Researcher: The target is phage P2 GpU from Gimesia, possibly just one domain of it. Its site sets aromatic and aliphatic side chains beside acidic ones, so a binder has to cover a greasy surface while accommodating the charges nearby.

The target sequence is: MSAPIVHAGFQFPGIHQELIFGSPEANFQINEVFGLDGITLLDGGVGARQINVQMWLYDSYSTTGQLNTKLRAIKDHILNKGDLIDSQGTFFDDVVFLNFDHIQGPLYDSDIGWWKRIRLNFLELTP

The starting design, a 65-residue minibinder, is: SNPDDAGIPEETIFVIFAAGINLTNGDISKISKIMRIVKKIIKKYGNFSEDEIVILAEKAYKKIQ

Structure prediction before any mutation:
């Protein structure tokens, strides 16, 4: 069984599929200037890159209690920044967990149990 | 209706599900069939290692193709 995805010290509580990377040029063209001190550089070389991954959350019992707890933990992690480590041990630094999308579920199958599919959306600030 | 999974640890169910996702690339209908087959084998014969469960899932996948 593959190792879990870890980001900023948070171990994601699901079964993930392969990471999908955005084009460096597509991420490079996000040119919004925001600065608390009034100066922000957006074009310091290669732009930010999106990293997306589908994740399956599972609860084997007749309730959705573990699913809801897992979703709450993921929601509480939104906008944290840190290192992303994938199941292969590949290290990506300076990554923000932007949000996640609900893809499917929660659904019940008599042979699987309760399950839900989500998509995690990360932004690697210095790819 | 819903046969209880009380004789199968949650960890084991998780391993079957993960194997099914990997084998079928997330095809929920095929995952459901794999899980049904593998759970029946575990309930009948008991005690399989994680590696053995993955092999059972692979065989179930070939059977349903």
């Amino acid at each position: 069984m593959s190792a879990p995805i870890v980001h900023a010290g948070f171990q994601f509580p699901g079964i993930h599929q392969e990471l999908i990377f955005g084009s460096p040029e597509a991420n490079f063209q996000i040119n919004e200037v925001f600065g608390l001190d009034g100066i922000t550089l957006l074009d310091g070389g290669v732009g930010a890159r999106q990293i997306n991954v589908q994740m399956w959350l599972y609860d084997s019992y007749s309730t959705t209690g573990q699913l809801n707890t897992k979703l709450r933990a993921i929601k509480d992690h939104i906008l944290n920044k840190g290192d992303l480590i994938d199941s292969q041990g590949t290290f990506f630094d300076d990554v923000v967990f932007l949000n996640f999308d609900h893809i499917q579920g929660p659904l019940y199958d008599s042979d699987i149990g309760w399950w839900k599919r989500i998509r995690l959306n990360f932004l690697e600030l210095t790819p | 209706s819903n046969p209880d999974d009380a004789g199968i640890p949650e960890e084991t169910i998780f391993v079957i599900f993960a194997a099914g996702i990997n084998l079928t690339n997330g095809d929920i209908s095929k995952i459901s069939k794999i899980m049904r087959i593998v759970k029946k084998i575990i309930k009948k014969y008991g005690n399989f290692s994680e590696d053995e469960i993955v092999i059972l899932a692979e065989k179930a996948y070939k059977k349903i193709q």

How do the two meet?

Modeller: The binder's first helix lies against the target's Ile15, Trp56 and Tyr58, and its second against Asp111, Ile112 and Trp115. All the structures here are computed, and every effect on binding is a judgement from a predicted interface, with nothing measured.

Researcher: What does Glu10Ala/Phe17Asn do? The binder's Glu10 hydrogen-bonds to the target's Gln66, and Phe17 rests against the target's Ile15, Trp56, Tyr58, Ile112 and Trp115.

Modeller: That variant is less likely to bind, by the model, and it has no reliable placement. A small amide probably cannot fill the ring's hydrophobic space, although alanine also gives up a hydrogen bond, so either replacement could contribute.

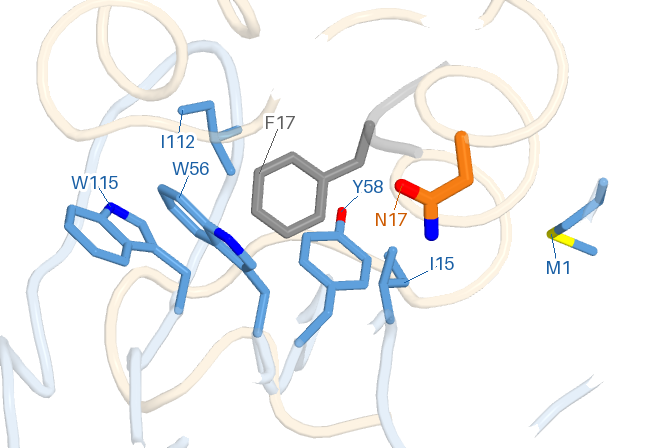
Phe17Asn laid onto the earlier pose near target Ile15, Trp56, Tyr58, Ile112 and Trp115, with the old side chain gray, the new one orange and target residues blue. Here and below, any dashes link polar atoms that lie close in one sampled model; only those that persist from model to model count as bonds in the text.

Researcher: And Asp5Glu/Met35Ser? Asp5, in a binder loop, has no consistent partner, while Met35 in the second helix lies on the target's Asp111 and Ile112.

Modeller: Predicted affinity is lower, and the docking is uncertain. Serine may be too short to cover Ile112, but its effect cannot be separated from that of the longer acid.

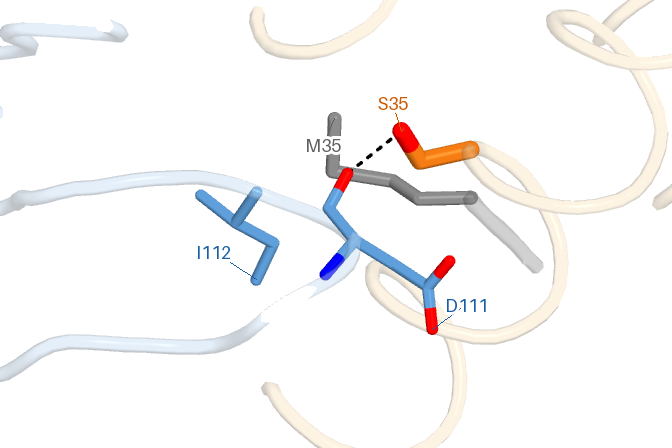
Met35Ser beside target Asp111 and Ile112.

Researcher: Consider Phe17Leu/Met35Asn/Glu50Asp. Besides the ring and the methionine, this changes the binder's Glu50, which hydrogen-bonds from the third helix to the backbone of target Met1.

Modeller: It is a far poorer predicted binder, with no trustworthy pose. All three side chains shrink, which could thin the packing and pull the acid out of reach together.

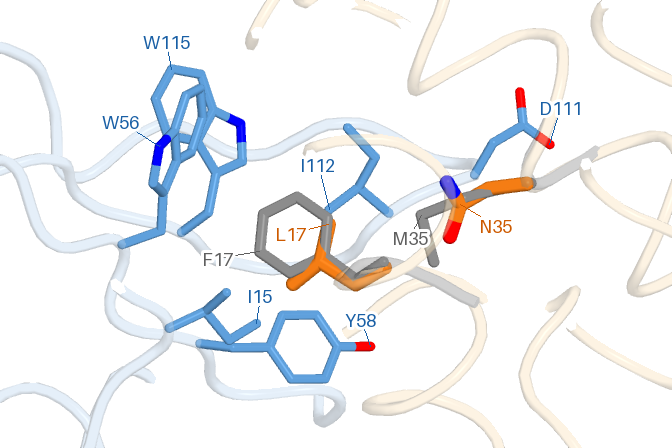
Phe17Leu and Met35Asn laid onto the earlier pose, with target Ile15, Trp56, Tyr58, Asp111, Ile112 and Trp115.

Researcher: What about Ala18Ile alone? This first-helix alanine touches the target's Met1 and Ile15.

Modeller: The replacement is expected to reduce affinity sharply, and no clear binding arrangement emerges. The helix seems to approach the target closely here, leaving room for a methyl group but not a branched side chain.

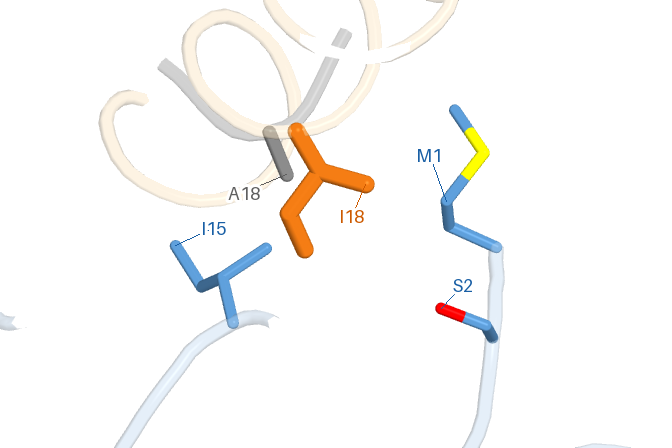
Ala18Ile with target Met1, Ser2 and Ile15.

Researcher: Take Phe17Leu/Ile28His. The binder's Ile28, in the second helix, shares the target's Ile112 and Trp115 with Phe17.

Modeller: This pair makes a poorer predicted binder whose position is unresolved. A smaller side chain and a more polar one may both loosen the same hydrophobic cluster.

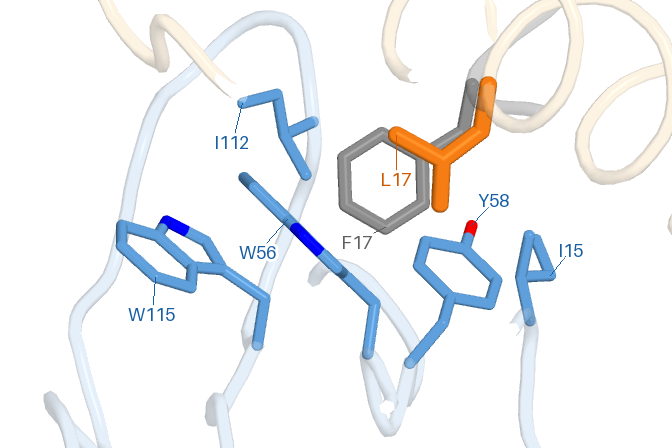
Phe17Leu among target Ile15, Trp56, Tyr58, Ile112 and Trp115.

Researcher: Then what of Phe17Leu by itself, changing only the ring that lies among those target aromatics and isoleucines?

Modeller: Predicted affinity falls, again without a dependable pose. Leucine is hydrophobic too, so the site probably needs phenylalanine's size and flat face. The drop is in the same range as with Ile28His included, which leaves the histidine's own cost unclear.

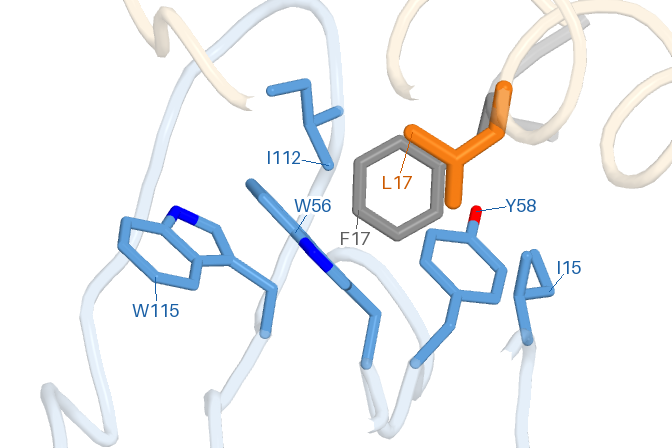
The lone Phe17Leu replacement with target Ile15, Trp56, Tyr58, Ile112 and Trp115.

Researcher: How does Ile21Phe fare? Ile21, a helical turn beyond Phe17, contacts the target's Ile15, Gln17 and Trp56.

Modeller: By the model, it is much less likely to bind, and its placement is doubtful. Although a ring might seem to suit Trp56, the space that isoleucine fills is probably the wrong size or shape for one.

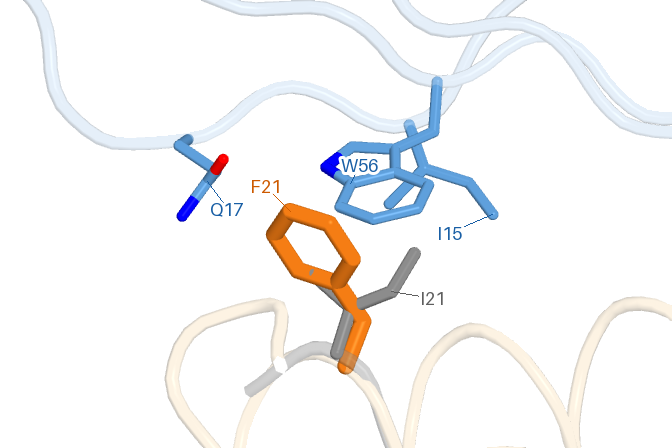
Ile21Phe laid onto the earlier pose, with target Ile15, Gln17 and Trp56.

Researcher: What happens with Glu10Asp/Ile31Val/Met35Gln? Binder Glu10 bonds to target Gln66, while binder Ile31 and Met35 both lean on target Ile112.

Modeller: Predicted affinity is far lower, with no convincing complex. Each replacement looks mild, but together they shorten a hydrogen-bonding side chain and may strip nonpolar cover from Ile112. Their separate shares are unknown.

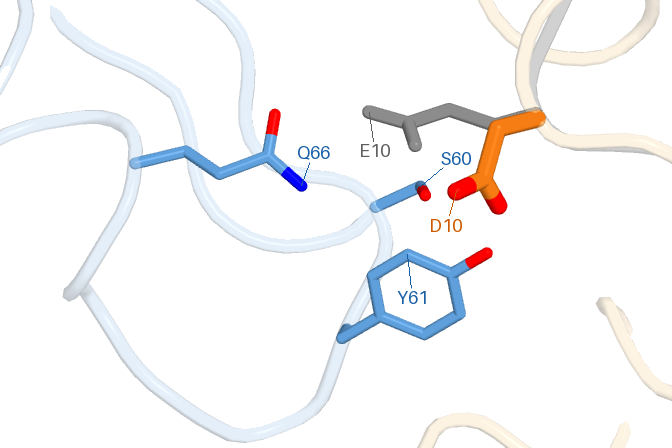
Glu10Asp laid onto the earlier pose, with target Ser60, Tyr61 and Gln66.

Researcher: And Phe14Trp/Gly26Tyr? Phe14 in the first helix lies against the target's Ile15 and Tyr58, and Gly26 in a binder loop only grazes the target's Trp56 and Arg117.

Modeller: The variant is a much poorer predicted binder and cannot be placed with confidence. Either large ring could crowd the interface, and losing glycine might strain the loop.

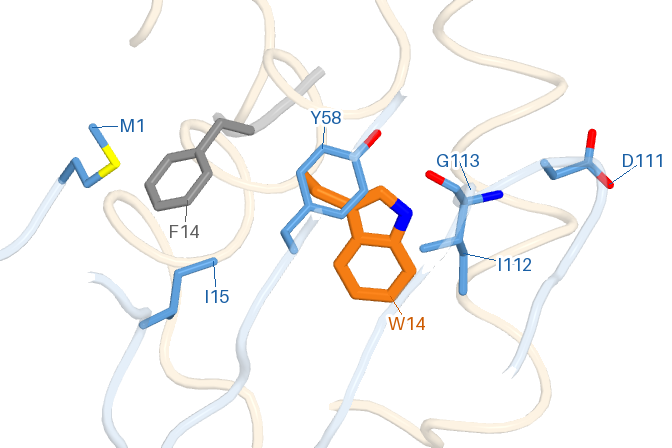
Phe14Trp laid onto the earlier pose, with target Met1, Ile15, Tyr58 and Asp111 to Gly113.

Researcher: What does Phe14Leu do, at that same contact with target Ile15 and Tyr58?

Modeller: It is expected to enhance affinity, so it becomes the working design. Leu14 keeps Tyr58 but leaves Ile15, and the binder's Glu50 now packs against target Met1. A smaller side chain may let the helices settle more comfortably. Unlike position 17, this one appears not to need a ring.

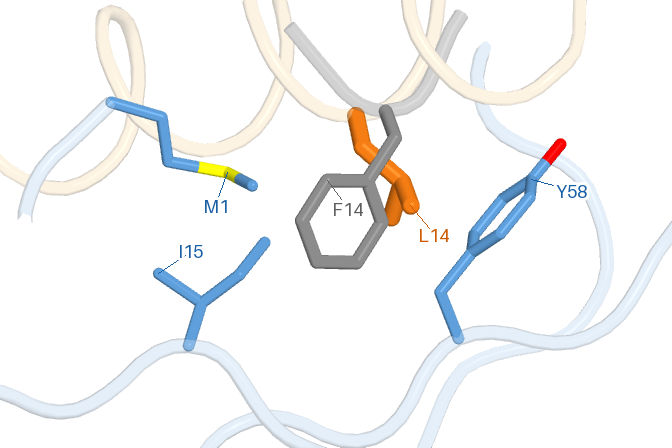
Phe14Leu with target Met1, Ile15 and Tyr58.

Researcher: From there, how about Leu14Glu, replacing the leucine that touches target Tyr58?

Modeller: Predicted affinity is about unchanged, and the working design keeps leucine. Glu14 still rests on Tyr58 and adds a salt bridge to the target's Lys70. The cost of drawing charged groups out of water may offset that pairing.

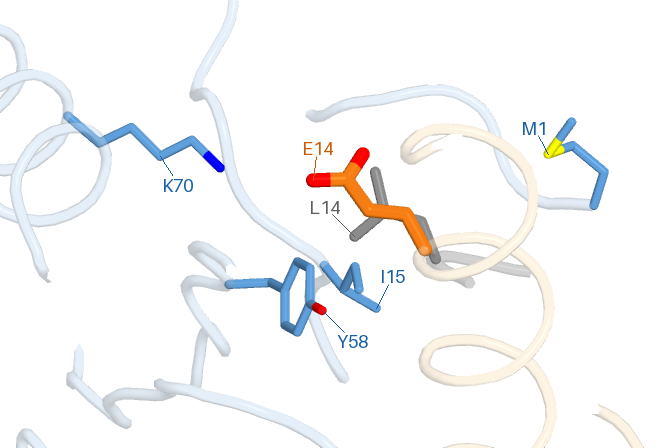
Leu14Glu with target Met1, Ile15, Tyr58 and Lys70.

Researcher: What about Asp5Asn? In the working design, the binder's Asp5 now lies against target Tyr61 and hydrogen-bonds to it.

Modeller: That variant is far less likely to bind, by the model. Asn5 loses Tyr61 and merely brushes target Tyr58. The binder's Lys39 also loses its hydrogen bond to Tyr61, although Ile31 gains contact with target Trp56. The carboxylate may organize this polar edge in a way that a neutral amide cannot.

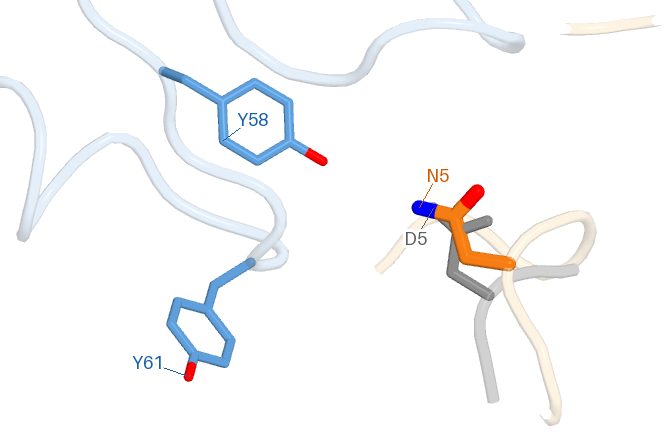
Asp5Asn with target Tyr58 and Tyr61.

Researcher: Consider Glu10Trp/Ile13Leu. Binder Glu10 now only skims the target's Tyr58, Asp59 and Gln66, while its helix neighbour Ile13 sits on Tyr58.

Modeller: A large loss of affinity is predicted, and the pose is uncertain. A bulky indole at a polar edge is a plausible cause, but this pair does not isolate it.

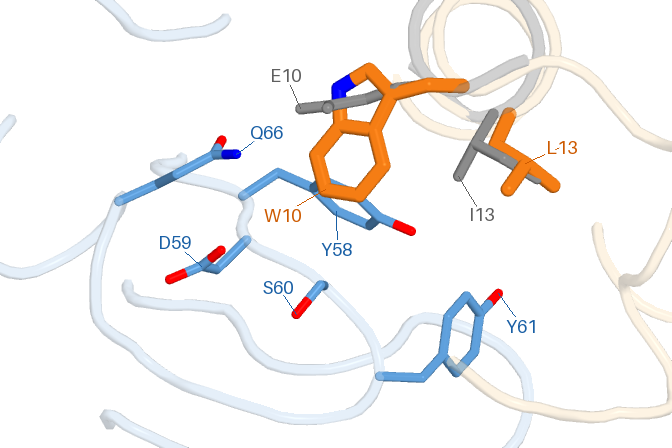
Glu10Trp and Ile13Leu with target Tyr58, Asp59, Ser60, Tyr61 and Gln66.

Researcher: And Glu10Asp/Asn25Leu/Ile31Phe? Glu10 has those same glancing contacts, the binder's loop residue Asn25 lightly touches target Gln17, and Ile31 meets target Ile112.

Modeller: It is a far poorer predicted binder, lacking a credible docking. Phenylalanine could overfill the space by Ile112, though the shorter acid or the altered loop might matter as much.

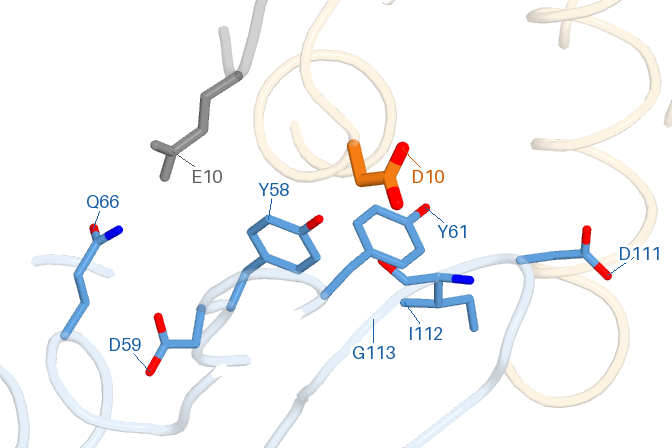
Glu10Asp laid onto the earlier pose, with target Tyr58, Asp59, Tyr61, Gln66 and Asp111 to Gly113.

Researcher: How does Lys39Phe turn out? This second-helix lysine lies along target Asp111 and hydrogen-bonds to its backbone and to target Tyr61.

Modeller: Predicted affinity drops steeply, and no reliable pose remains. Phenylalanine can make neither hydrogen bond and removes a positive charge beside an acidic loop, which probably explains the loss.

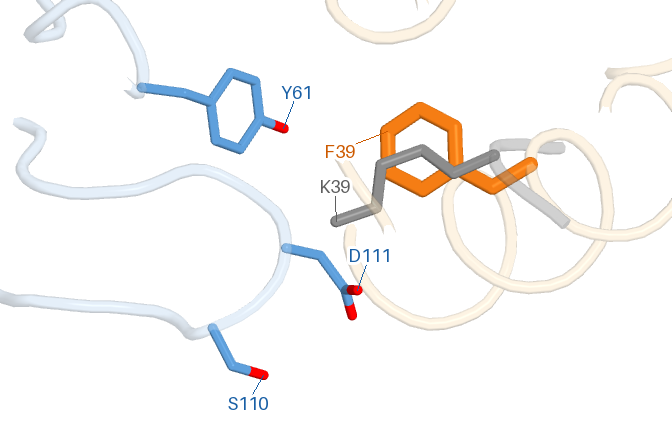
Lys39Phe with target Tyr61, Ser110 and Asp111.

Researcher: What of Phe48Lys/Asp51Lys? Neither binder residue, one in a loop and one in the third helix, keeps any contact with the target.

Modeller: The variant is more likely to bind, by the model, and takes over as the working design. Neither lysine has a steady target partner, so contacts do not explain the gain. Extra positive charge may suit this acidic target, or the binder's own fold may benefit.

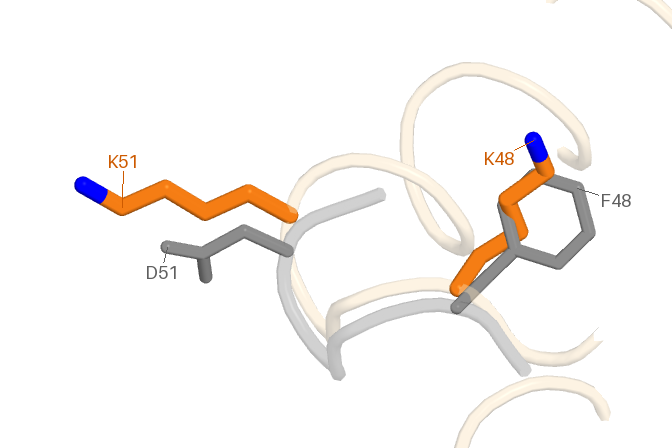
Phe48Lys and Asp51Lys, with no target residue close enough to draw.

Researcher: And Ile13Leu/Leu14Glu/Val15Thr? The binder's Ile13 and Leu14 both touch target Tyr58, and its Val15 just reaches target Met1.

Modeller: This is a better predicted binder, and all three replacements enter the working design. Leu13 contacts the target's Tyr58 and Ser60, Glu14 its Ile15 and Tyr58, and Thr15 its Met1. Binder Glu10 gains hydrogen bonds to the side chain and backbone of Ser60, despite approaching the like charge of target Asp59, while binder Ile21 loses target Gln17. The first helix may be better seated, but no single replacement can take the credit. Leu14Glu alone was neutral earlier, and its salt bridge to Lys70 does not appear here.

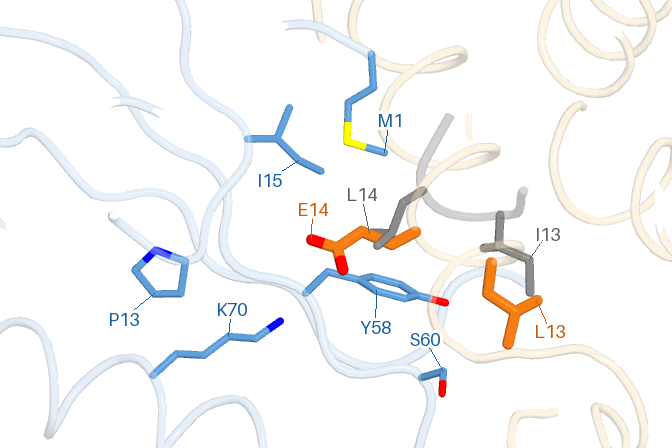
Ile13Leu and Leu14Glu with target Met1, Pro13, Ile15, Tyr58, Ser60 and Lys70.

Researcher: Which design comes out best overall?

Modeller: That one, carrying Ile13Leu/Phe14Glu/Val15Thr/Phe48Lys/Asp51Lys relative to the start. It is a far better predicted binder than the starting design, and its interface is modelled with confidence.

Its sequence is: SNPDDAGIPEETLETIFAAGINLTNGDISKISKIMRIVKKIIKKYGNKSEKEIVILAEKAYKKIQ

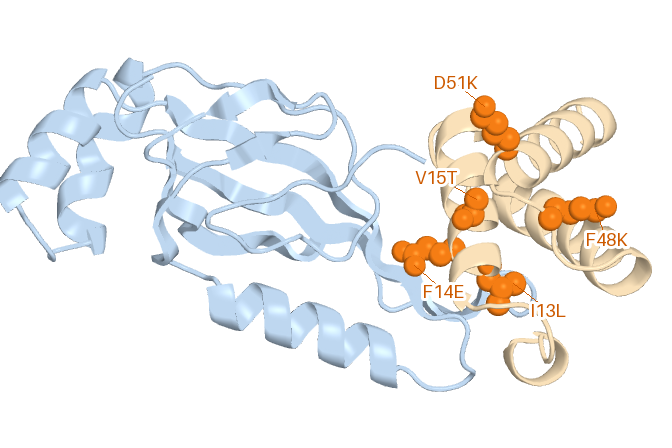
The whole final complex, with the target pale blue, the binder pale orange and the side chains that differ from the start as orange spheres.

Researcher: So what does this target want from a binder?

Modeller: The predictions favor a closely fitted hydrophobic centre on the target's Ile15, Trp56, Tyr58, Ile112 and Trp115. On the binder, that means an aromatic ring at 17, a small residue at 18 and an aliphatic one at 21. Ile28, Ile31 and Met35 complete the cover on Ile112, though they were changed only in combinations. Position 14 does better with leucine than phenylalanine and accepts glutamate.

Around that centre, the predictions favor polar partners. The binder's Ser32, Arg36 and Lys39 engage the target's Asp109 and Asp111, with only Lys39 tested, and Glu10 bonds to target Ser60. Asp5 is preferred to asparagine, although it has no steady contact in the final complex, and the lysine pair at 48 and 51 appears to help from outside the interface. The changes to avoid are shrinking Phe17, adding bulk at 18 or 21, and trading Lys39 for a hydrophobic ring.